# Tuning a minibinder against TusB

The target is the protein TusB from Gammaproteobacteria.

Target sequence: MLFTVSHSPYHCDLSALLRLVTSEDAILFLQDGVMAVLKNSESLNLLLNNQASLFVLEDDVIARGLCGQISDSAMLIGYTHFVDLTLKHQQQLAW

Starting binder sequence: GRYTYLFEIPPFPDEPGPQFVPVLVDEPPPRARFDVTVPSRRPGRPPATLTVEVDFSEPPRRPGDRERLTYTVRDRATGRVYTARGILLRRN

In silico complex, binder last:
């Protein structure tokens, strides 16, 4: 399943998300959700204790001036890779 | 050339968030219409059939550009109409 996180950690419950996620799932952070994978963030600590693949939309990182501040544990991707994720996963859940 | 729309489609008003649906097209139309089947996240709810209509507010500018779209979506079962967002990508 592809989980999409478009809200900052202040506006969503990442702990509940991580109870649903398996190692076959992907989590994509986009829009304000990119804040969840900032270096030294509390939300990042929760995410690193999980085996899900972490992706972050680079365009939204750049738009927020956060280049260089995203954890190396999340893969920066463009829209071409975003499309590939939507094709790979039959179901999506926006958190 | 070949293009992909990536549509942000919120299929149900009582479900969280959008789904991102890729649609491959051979030409970038000024207008396009197609049907999308979107599964519900709720157990036992049947999938929605949505008619997507695209009318560019501006034409695509160049190959490889990411064009922001505004488009109209109609839920055929309920008659609900809403405006949504998408990205147009050129595929090689």
């Amino acid at each position: 399943m592809l989980f999409t996180v478009s809200h900052s950690p202040y506006h969503c419950d990442l702990s509940a998300l991580l109870r649903l996620v398996t190692s076959e799932d992907a989590i994509l952070f986009l829009q304000d959700g990119v804040m969840a994978v900032l270096k030294n963030s509390e939300s990042l600590n929760l995410l690193l204790n999980n085996q899900a693949s972490l992706f972050v939309l680079e365009d939204d990182v750049i738009a927020r001036g956060l280049c260089g501040q995203i954890s190396d544990s999340a893969m920066l991707i463009g829209y071409t890779h975003f499309v590939d994720l939507t094709l790979k996963h039959q179901q999506q859940l926006a958190w | 050339g070949r293009y992909t729309y990536l549509f942000e489609i919120p299929p149900f008003p009582d479900e969280p968030g959008p789904q991102f649906v890729p649609v491959l097209v051979d030409e970038p139309p000024p207008r396009a219409r197609f049907d999308v089947t979107v599964p519900s996240r709720r157990p036992g709810r049947p999938p929605a059939t949505l008619t997507v209509e695209v009318d560019f507010s501006e034409p695509p500018r160049r190959p490889g550009d990411r064009e922001r779209l505004t488009y109209t979506v109609r839920d055929r079962a309920t008659g609900r109409v809403y405006t949504a967002r998408g990205i147009l990508l050129r595929r090689n």

All structures and binding outcomes described here are computational predictions, and none has been measured.

Step 1. The starting design, the current lead for now, receives T4W and F20L. Binder Thr4 rests on target Val83, while binder Phe20 lies against target Thr4 and Phe82 and makes a backbone hydrogen bond to Gln92. Predicted binding is far weaker. The variant cannot be placed reliably on TusB, and either the added bulk or the lost ring could be responsible.

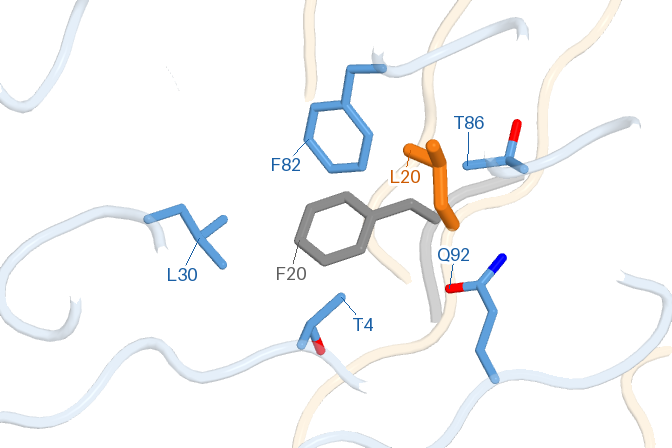
F20L overlaid on the earlier pose near target Thr4, Phe82 and Gln92, with the old side chain gray, the new one orange and target residues blue. Throughout, dashed lines are the polar contacts of just the one model drawn; the text counts only contacts that most of the models share.

Step 2. P22W and L89F introduce aromatic rings at binder Pro22, which touches target Thr86 and Leu87, and binder Leu89, which touches target Tyr79. The modelled interface deteriorates sharply, leaving no dependable pose. This helical surface may lack room for larger residues, though the two effects cannot be separated.

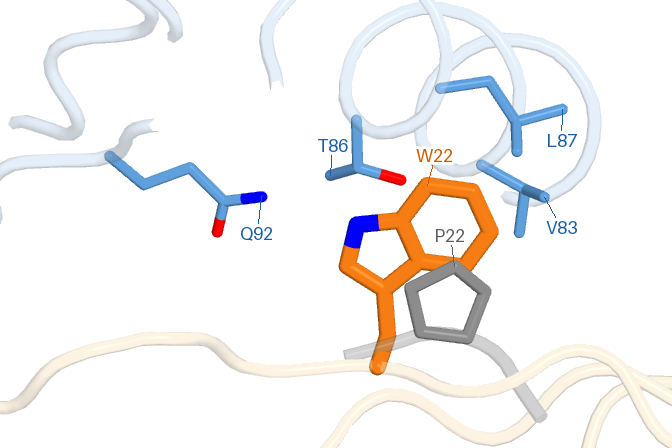
P22W beside target Val83, Thr86 and Leu87.

Step 3. G17K replaces a binder loop glycine that only grazes target Ala94. The variant is predicted to bind much worse, and its placement is uncertain. So slight a contact explains little, but glycine allows backbone angles that lysine disfavors, and the loop may need them.

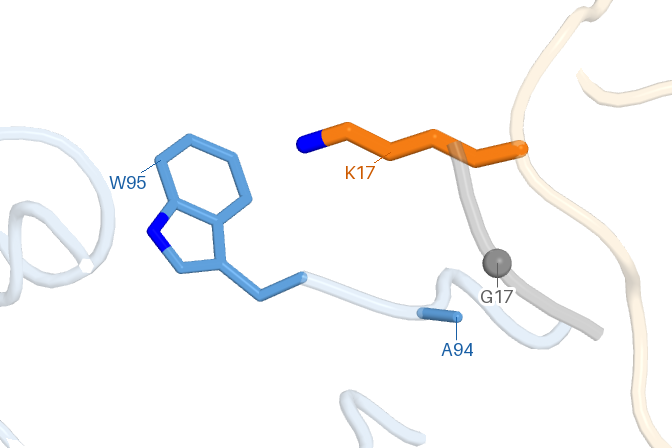
G17K near target Ala94 and Trp95.

Step 4. L6F and R66A alter binder Leu6, which sits against target Phe82 and Val83, and binder Arg66, which leans on target Tyr79. The pair is far inferior by the score, and no convincing complex forms in the model. Crowding at position 6 and lost packing at position 66 are both plausible causes.

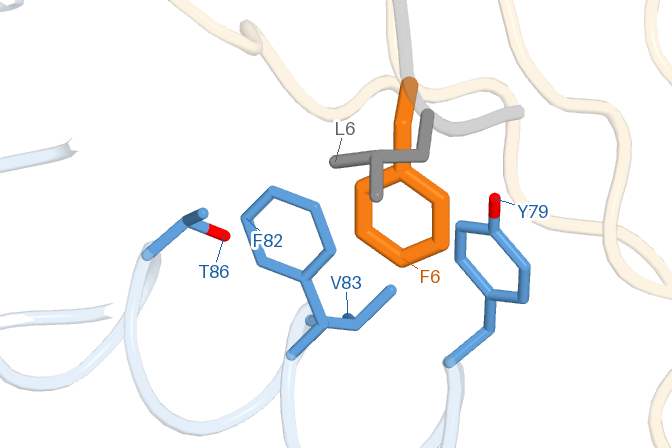
L6F overlaid on the earlier pose, with target Tyr79, Phe82 and Val83.

Step 5. P22F changes only the binder proline that meets target Thr86 and Leu87. Predicted binding is weaker, with no trustworthy pose to inspect. Together with step 2, this suggests that the compact proline ring fits here better than a large aromatic group.

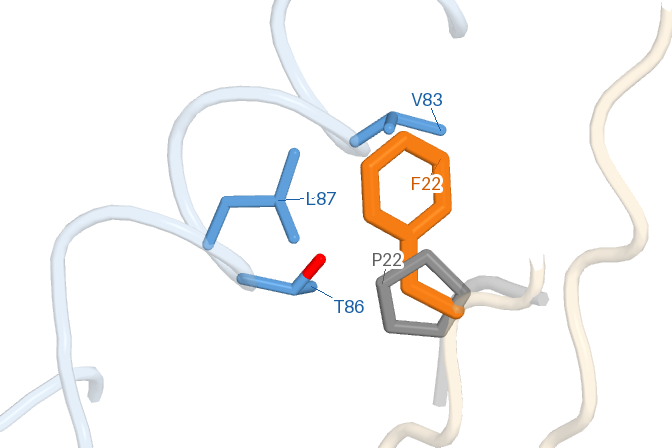
P22F overlaid on the earlier pose, with target Val83, Thr86 and Leu87.

Step 6. R85G removes a side chain from the binder's sixth strand that has no consistent contact with TusB. The modelled interface improves greatly, and this variant becomes the current lead. Gly85 makes no stable contact either, but binder Leu6 now reaches target Tyr79, binder Leu24 meets target Leu87, and binder Leu89 meets target Thr80. The benefit is probably indirect: losing the arginine may let the strands settle more closely against the target helix.

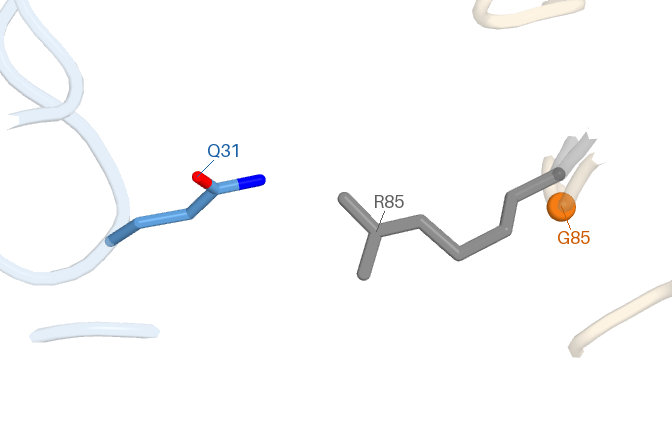
R85G with target Gln31.

Step 7. E8I puts a hydrophobic residue in place of binder Glu8, which brushes target Gln31. Against the new lead, predicted binding is much weaker. Ile8 finds no steady partner, and binder Leu6 loses its contact with target Tyr79. Glutamate can accept a hydrogen bond from a glutamine amide and isoleucine cannot, so this spot may favor a polar group.

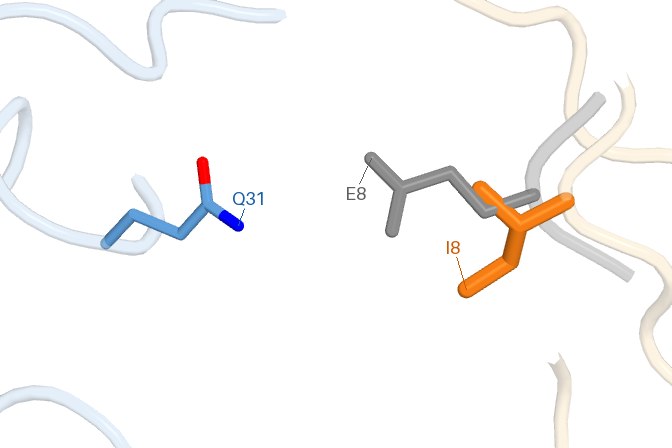
E8I with target Gln31.

Step 8. F20L is tried alone. In the current lead, binder Phe20 nestles among target Thr4, Leu30 and Phe82, with its backbone hydrogen-bonded to Gln92. The result is far inferior by the score and has no reliable binding mode. Leucine is also hydrophobic, so the size and flat shape of the ring probably matter.

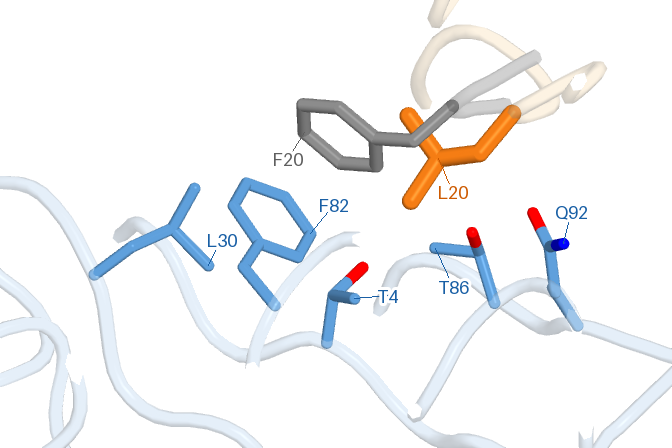
F20L among target Thr4, Leu30, Phe82 and Gln92.

Step 9. L6D and F20P replace binder Leu6, which contacts target Tyr79, Phe82 and Val83, and binder Phe20, which engages target Thr4, Leu30, Phe82 and Gln92. The modelled interface deteriorates severely, and no pose is credible. Aspartate would bring charge into a hydrophobic patch, while proline lacks both an aromatic ring and the backbone NH used in strand pairing. Either might be enough.

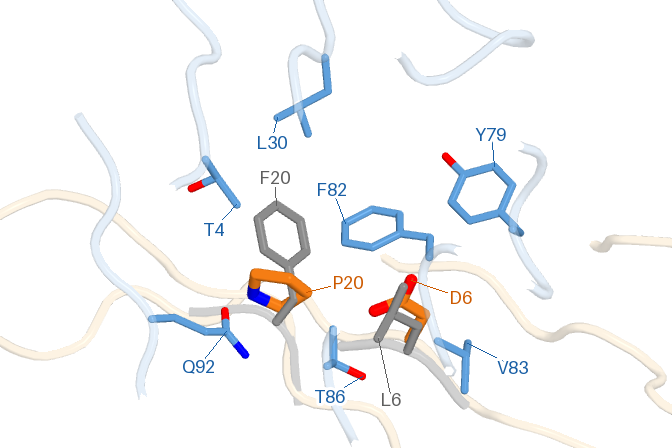
L6D and F20P overlaid on the earlier pose, with target Leu30, Tyr79, Phe82, Val83 and Gln92.

Step 10. T4I makes binder Thr4, the neighbor of target Val83, larger and more hydrophobic. This design is predicted to bind far worse and cannot be positioned with confidence. As tryptophan here was also part of a poor variant, the site may need threonine's small size or its hydroxyl.

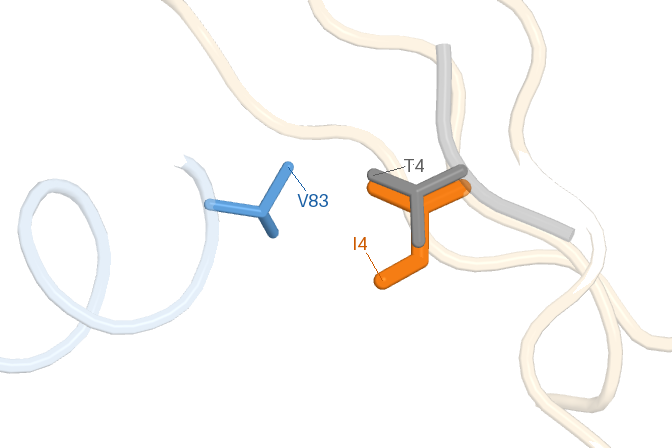
T4I beside target Val83.

Step 11. E27R and R66Y come together. Binder Glu27 lies in a loop without lasting target contact, whereas binder Arg66 forms a salt bridge with target Asp59 and rests on Tyr79. Predicted binding is stronger, and both replacements join R85G in the current lead. Tyr66 hydrogen-bonds to target Asp59 and packs against both it and Tyr79, while binder Arg27 remains unengaged. Tyrosine's ring and hydroxyl seem suited to this mixed surface, although a contribution from E27R cannot be excluded.

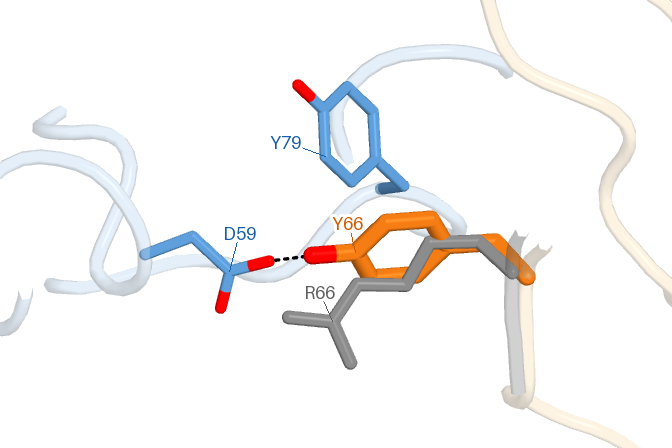
R66Y with target Asp59 and Tyr79.

Step 12. P18F and F20M change binder Pro18, which skims target Ala94, and binder Phe20, seated against target Thr4, Leu30 and Phe82. By the score, the variant is far inferior. Met20 retains target Phe82 and the backbone bond to Gln92 but loses Thr4 and Leu30, and binder Phe18 only grazes target Thr4 and Ala94. Elsewhere, binder Arg68 gains a hydrogen bond to target Tyr79, and binder Arg41 leaves target Leu93. Thinner packing at position 20 is a likely cause, though it is not isolated.

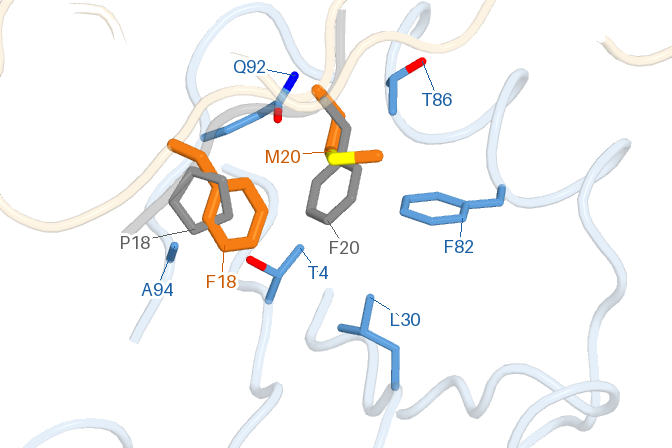
P18F and F20M with target Thr4, Leu30, Phe82, Gln92 and Ala94.

Step 13. E8K reverses the charge of binder Glu8, at the edge of target Gln31, and Y66G removes the binder ring that engages target Asp59 and Tyr79. Predicted binding becomes much weaker, and the pose is undetermined. Losing the tyrosine's contacts could explain this, but the charge reversal may also contribute.

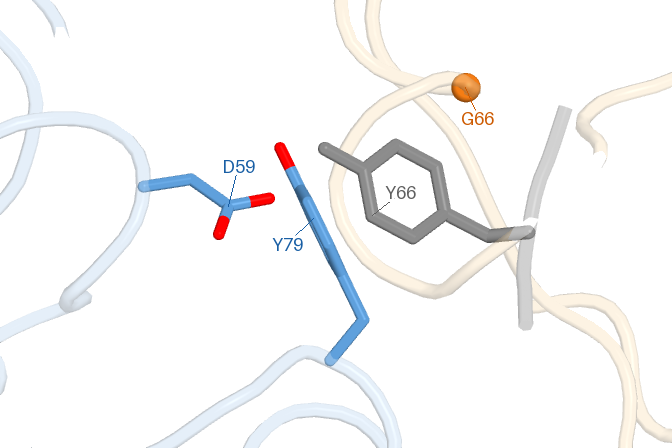
Y66G overlaid on the earlier pose, with target Asp59 and Tyr79.

Step 14. F20W enlarges the binder ring that touches target Thr4, Leu30 and Phe82. Predicted binding is essentially unchanged, so the current lead keeps Phe20. Trp20 preserves packing with target Leu30 and Phe82 and the backbone bond to Gln92, though not the packing with target Thr4. The site apparently accepts another aromatic residue without rewarding its extra size.

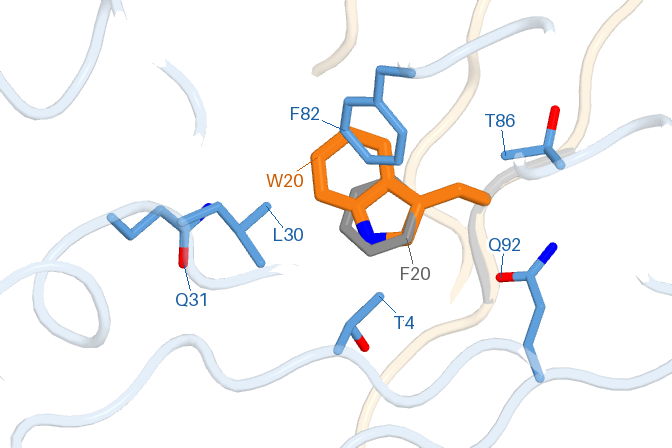
F20W among target Thr4, Leu30, Phe82 and Gln92.

Step 15. L24E and R45A replace binder Leu24, which lies on target Leu87, and binder Arg45, a loop residue with no regular target partner. The variant is predicted to bind better, and both replacements enter the current lead. Glu24 still touches Leu87, and Ala45 has no steady contact. Binder Pro16 now makes a backbone hydrogen bond to target His7 and rests against Ala94 and Trp95. This newly engaged loop may account for the gain, but the contacts do not reveal which replacement brings it in.

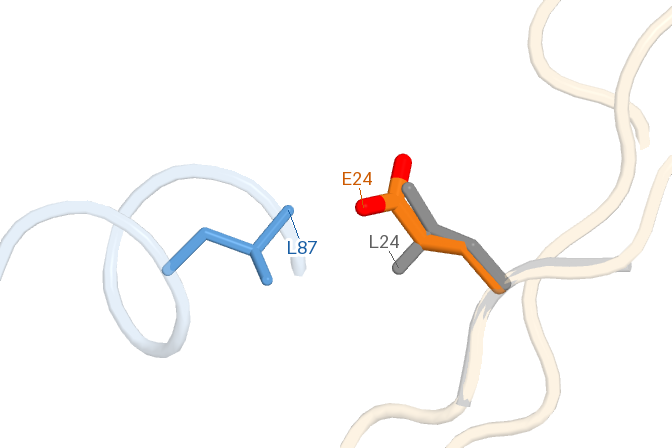
L24E beside target Leu87.

Step 16. L6Y and R91H affect binder Leu6, set against target Tyr79, Phe82 and Val83, and binder Arg91, which touches target Val83 and forms a salt bridge with Asp84. The modelled interface deteriorates markedly, with no dependable arrangement of the chains. Tyrosine may overfill leucine's space, and the shorter, mostly neutral histidine is unlikely to preserve the salt bridge.

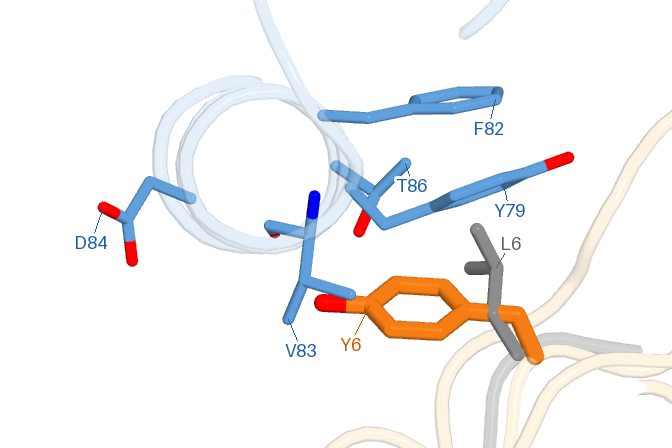
L6Y overlaid on the earlier pose, with target Tyr79, Phe82 and Val83.

Step 17. R68K exchanges one positive residue for another at binder Arg68, which lightly touches target Asp59 and Tyr79. The two designs are about level by the score, and Arg68 stays. Lys68 makes no persistent contact, suggesting that the arginine's glancing interactions add little.

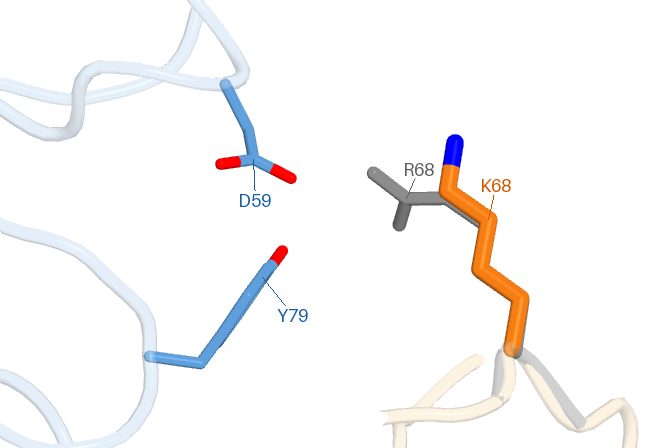
R68K near target Asp59 and Tyr79.

Step 18. L6W and R91E replace the binder leucine on target Tyr79, Phe82 and Val83 and the binder arginine paired with target Asp84. Predicted binding is far weaker, and the model settles on no clear pose. Glutamate would probably repel Asp84, and tryptophan may be too bulky, but neither effect is tested alone.

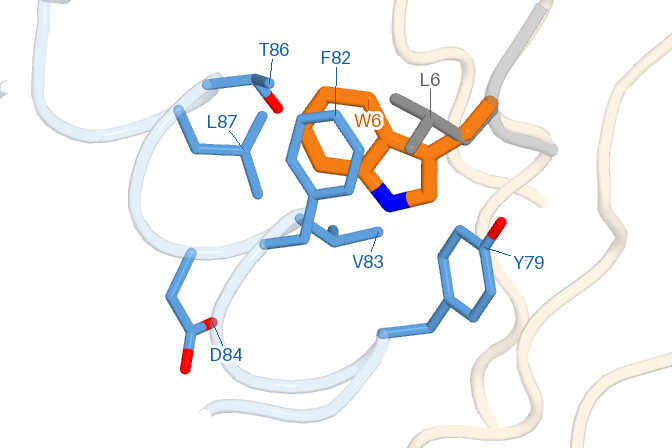
L6W overlaid on the earlier pose, with target Tyr79, Phe82, Val83 and Asp84.

Step 19. F20Q puts a polar amide where the binder's ring meets target Thr4, Leu30 and Phe82. The design is predicted to bind much worse, and its contacts cannot be assigned reliably. Glutamine probably fails to reproduce the broad nonpolar face that phenylalanine and tryptophan share.

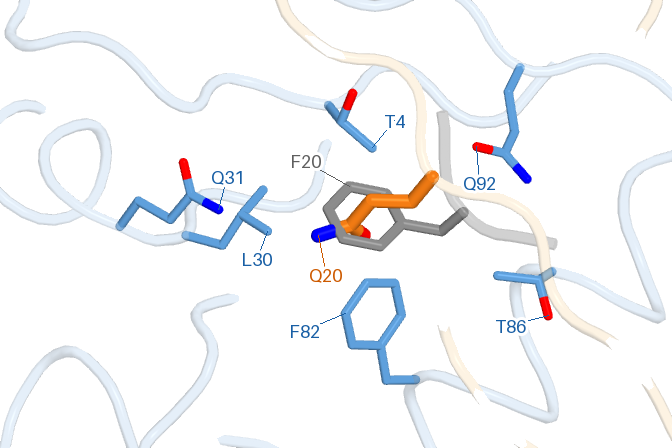
F20Q among target Thr4, Leu30, Phe82 and Gln92.

The best design overall is the lead from step 15, carrying L24E, E27R, R45A, R66Y and R85G. It is predicted to bind far better than the starting design, and its interface is modelled with confidence.

Final binder sequence: GRYTYLFEIPPFPDEPGPQFVPVEVDRPPPRARFDVTVPSRRPGAPPATLTVEVDFSEPPRRPGDYERLTYTVRDRATGRVYTAGGILLRRN

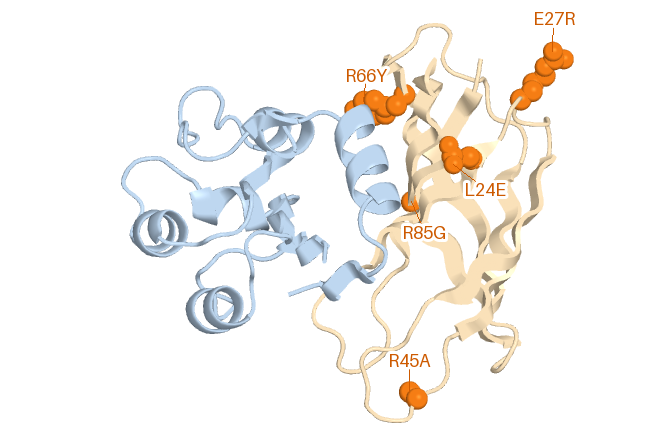
The final complex, with TusB pale blue, the binder pale orange and side chains that differ from the start as orange spheres.

The predictions favor a binder that covers TusB's hydrophobic surface with closely fitting side chains. Binder position 20 calls for an aromatic ring, phenylalanine or tryptophan, against target Leu30 and Phe82, with a backbone hydrogen bond to Gln92. Along the target helix from Tyr79 to Leu87, the preferred binder residues are modest in size: Thr4, Leu6, Pro22, Ile87 and Leu89. Ile87 is never varied, however, and Leu6 and Leu89 change only in paired replacements.

Around this core, the favored design matches polar partners: binder Tyr66 with target Asp59, binder Arg91 with target Asp84, and binder Glu8 with target Gln31. Its Pro16 loop lies against target His7, Ala94 and Trp95, and glycine at binder position 85 is strongly preferred to arginine despite making no steady contact.

On the binder, the predictions argue against nonaromatic residues at position 20, extra bulk at 4 and 22 and probably at 6, isoleucine at 8 and lysine in place of Gly17. More tentatively, they discourage stripping the side chain from position 66 or giving up the positive charge at 91.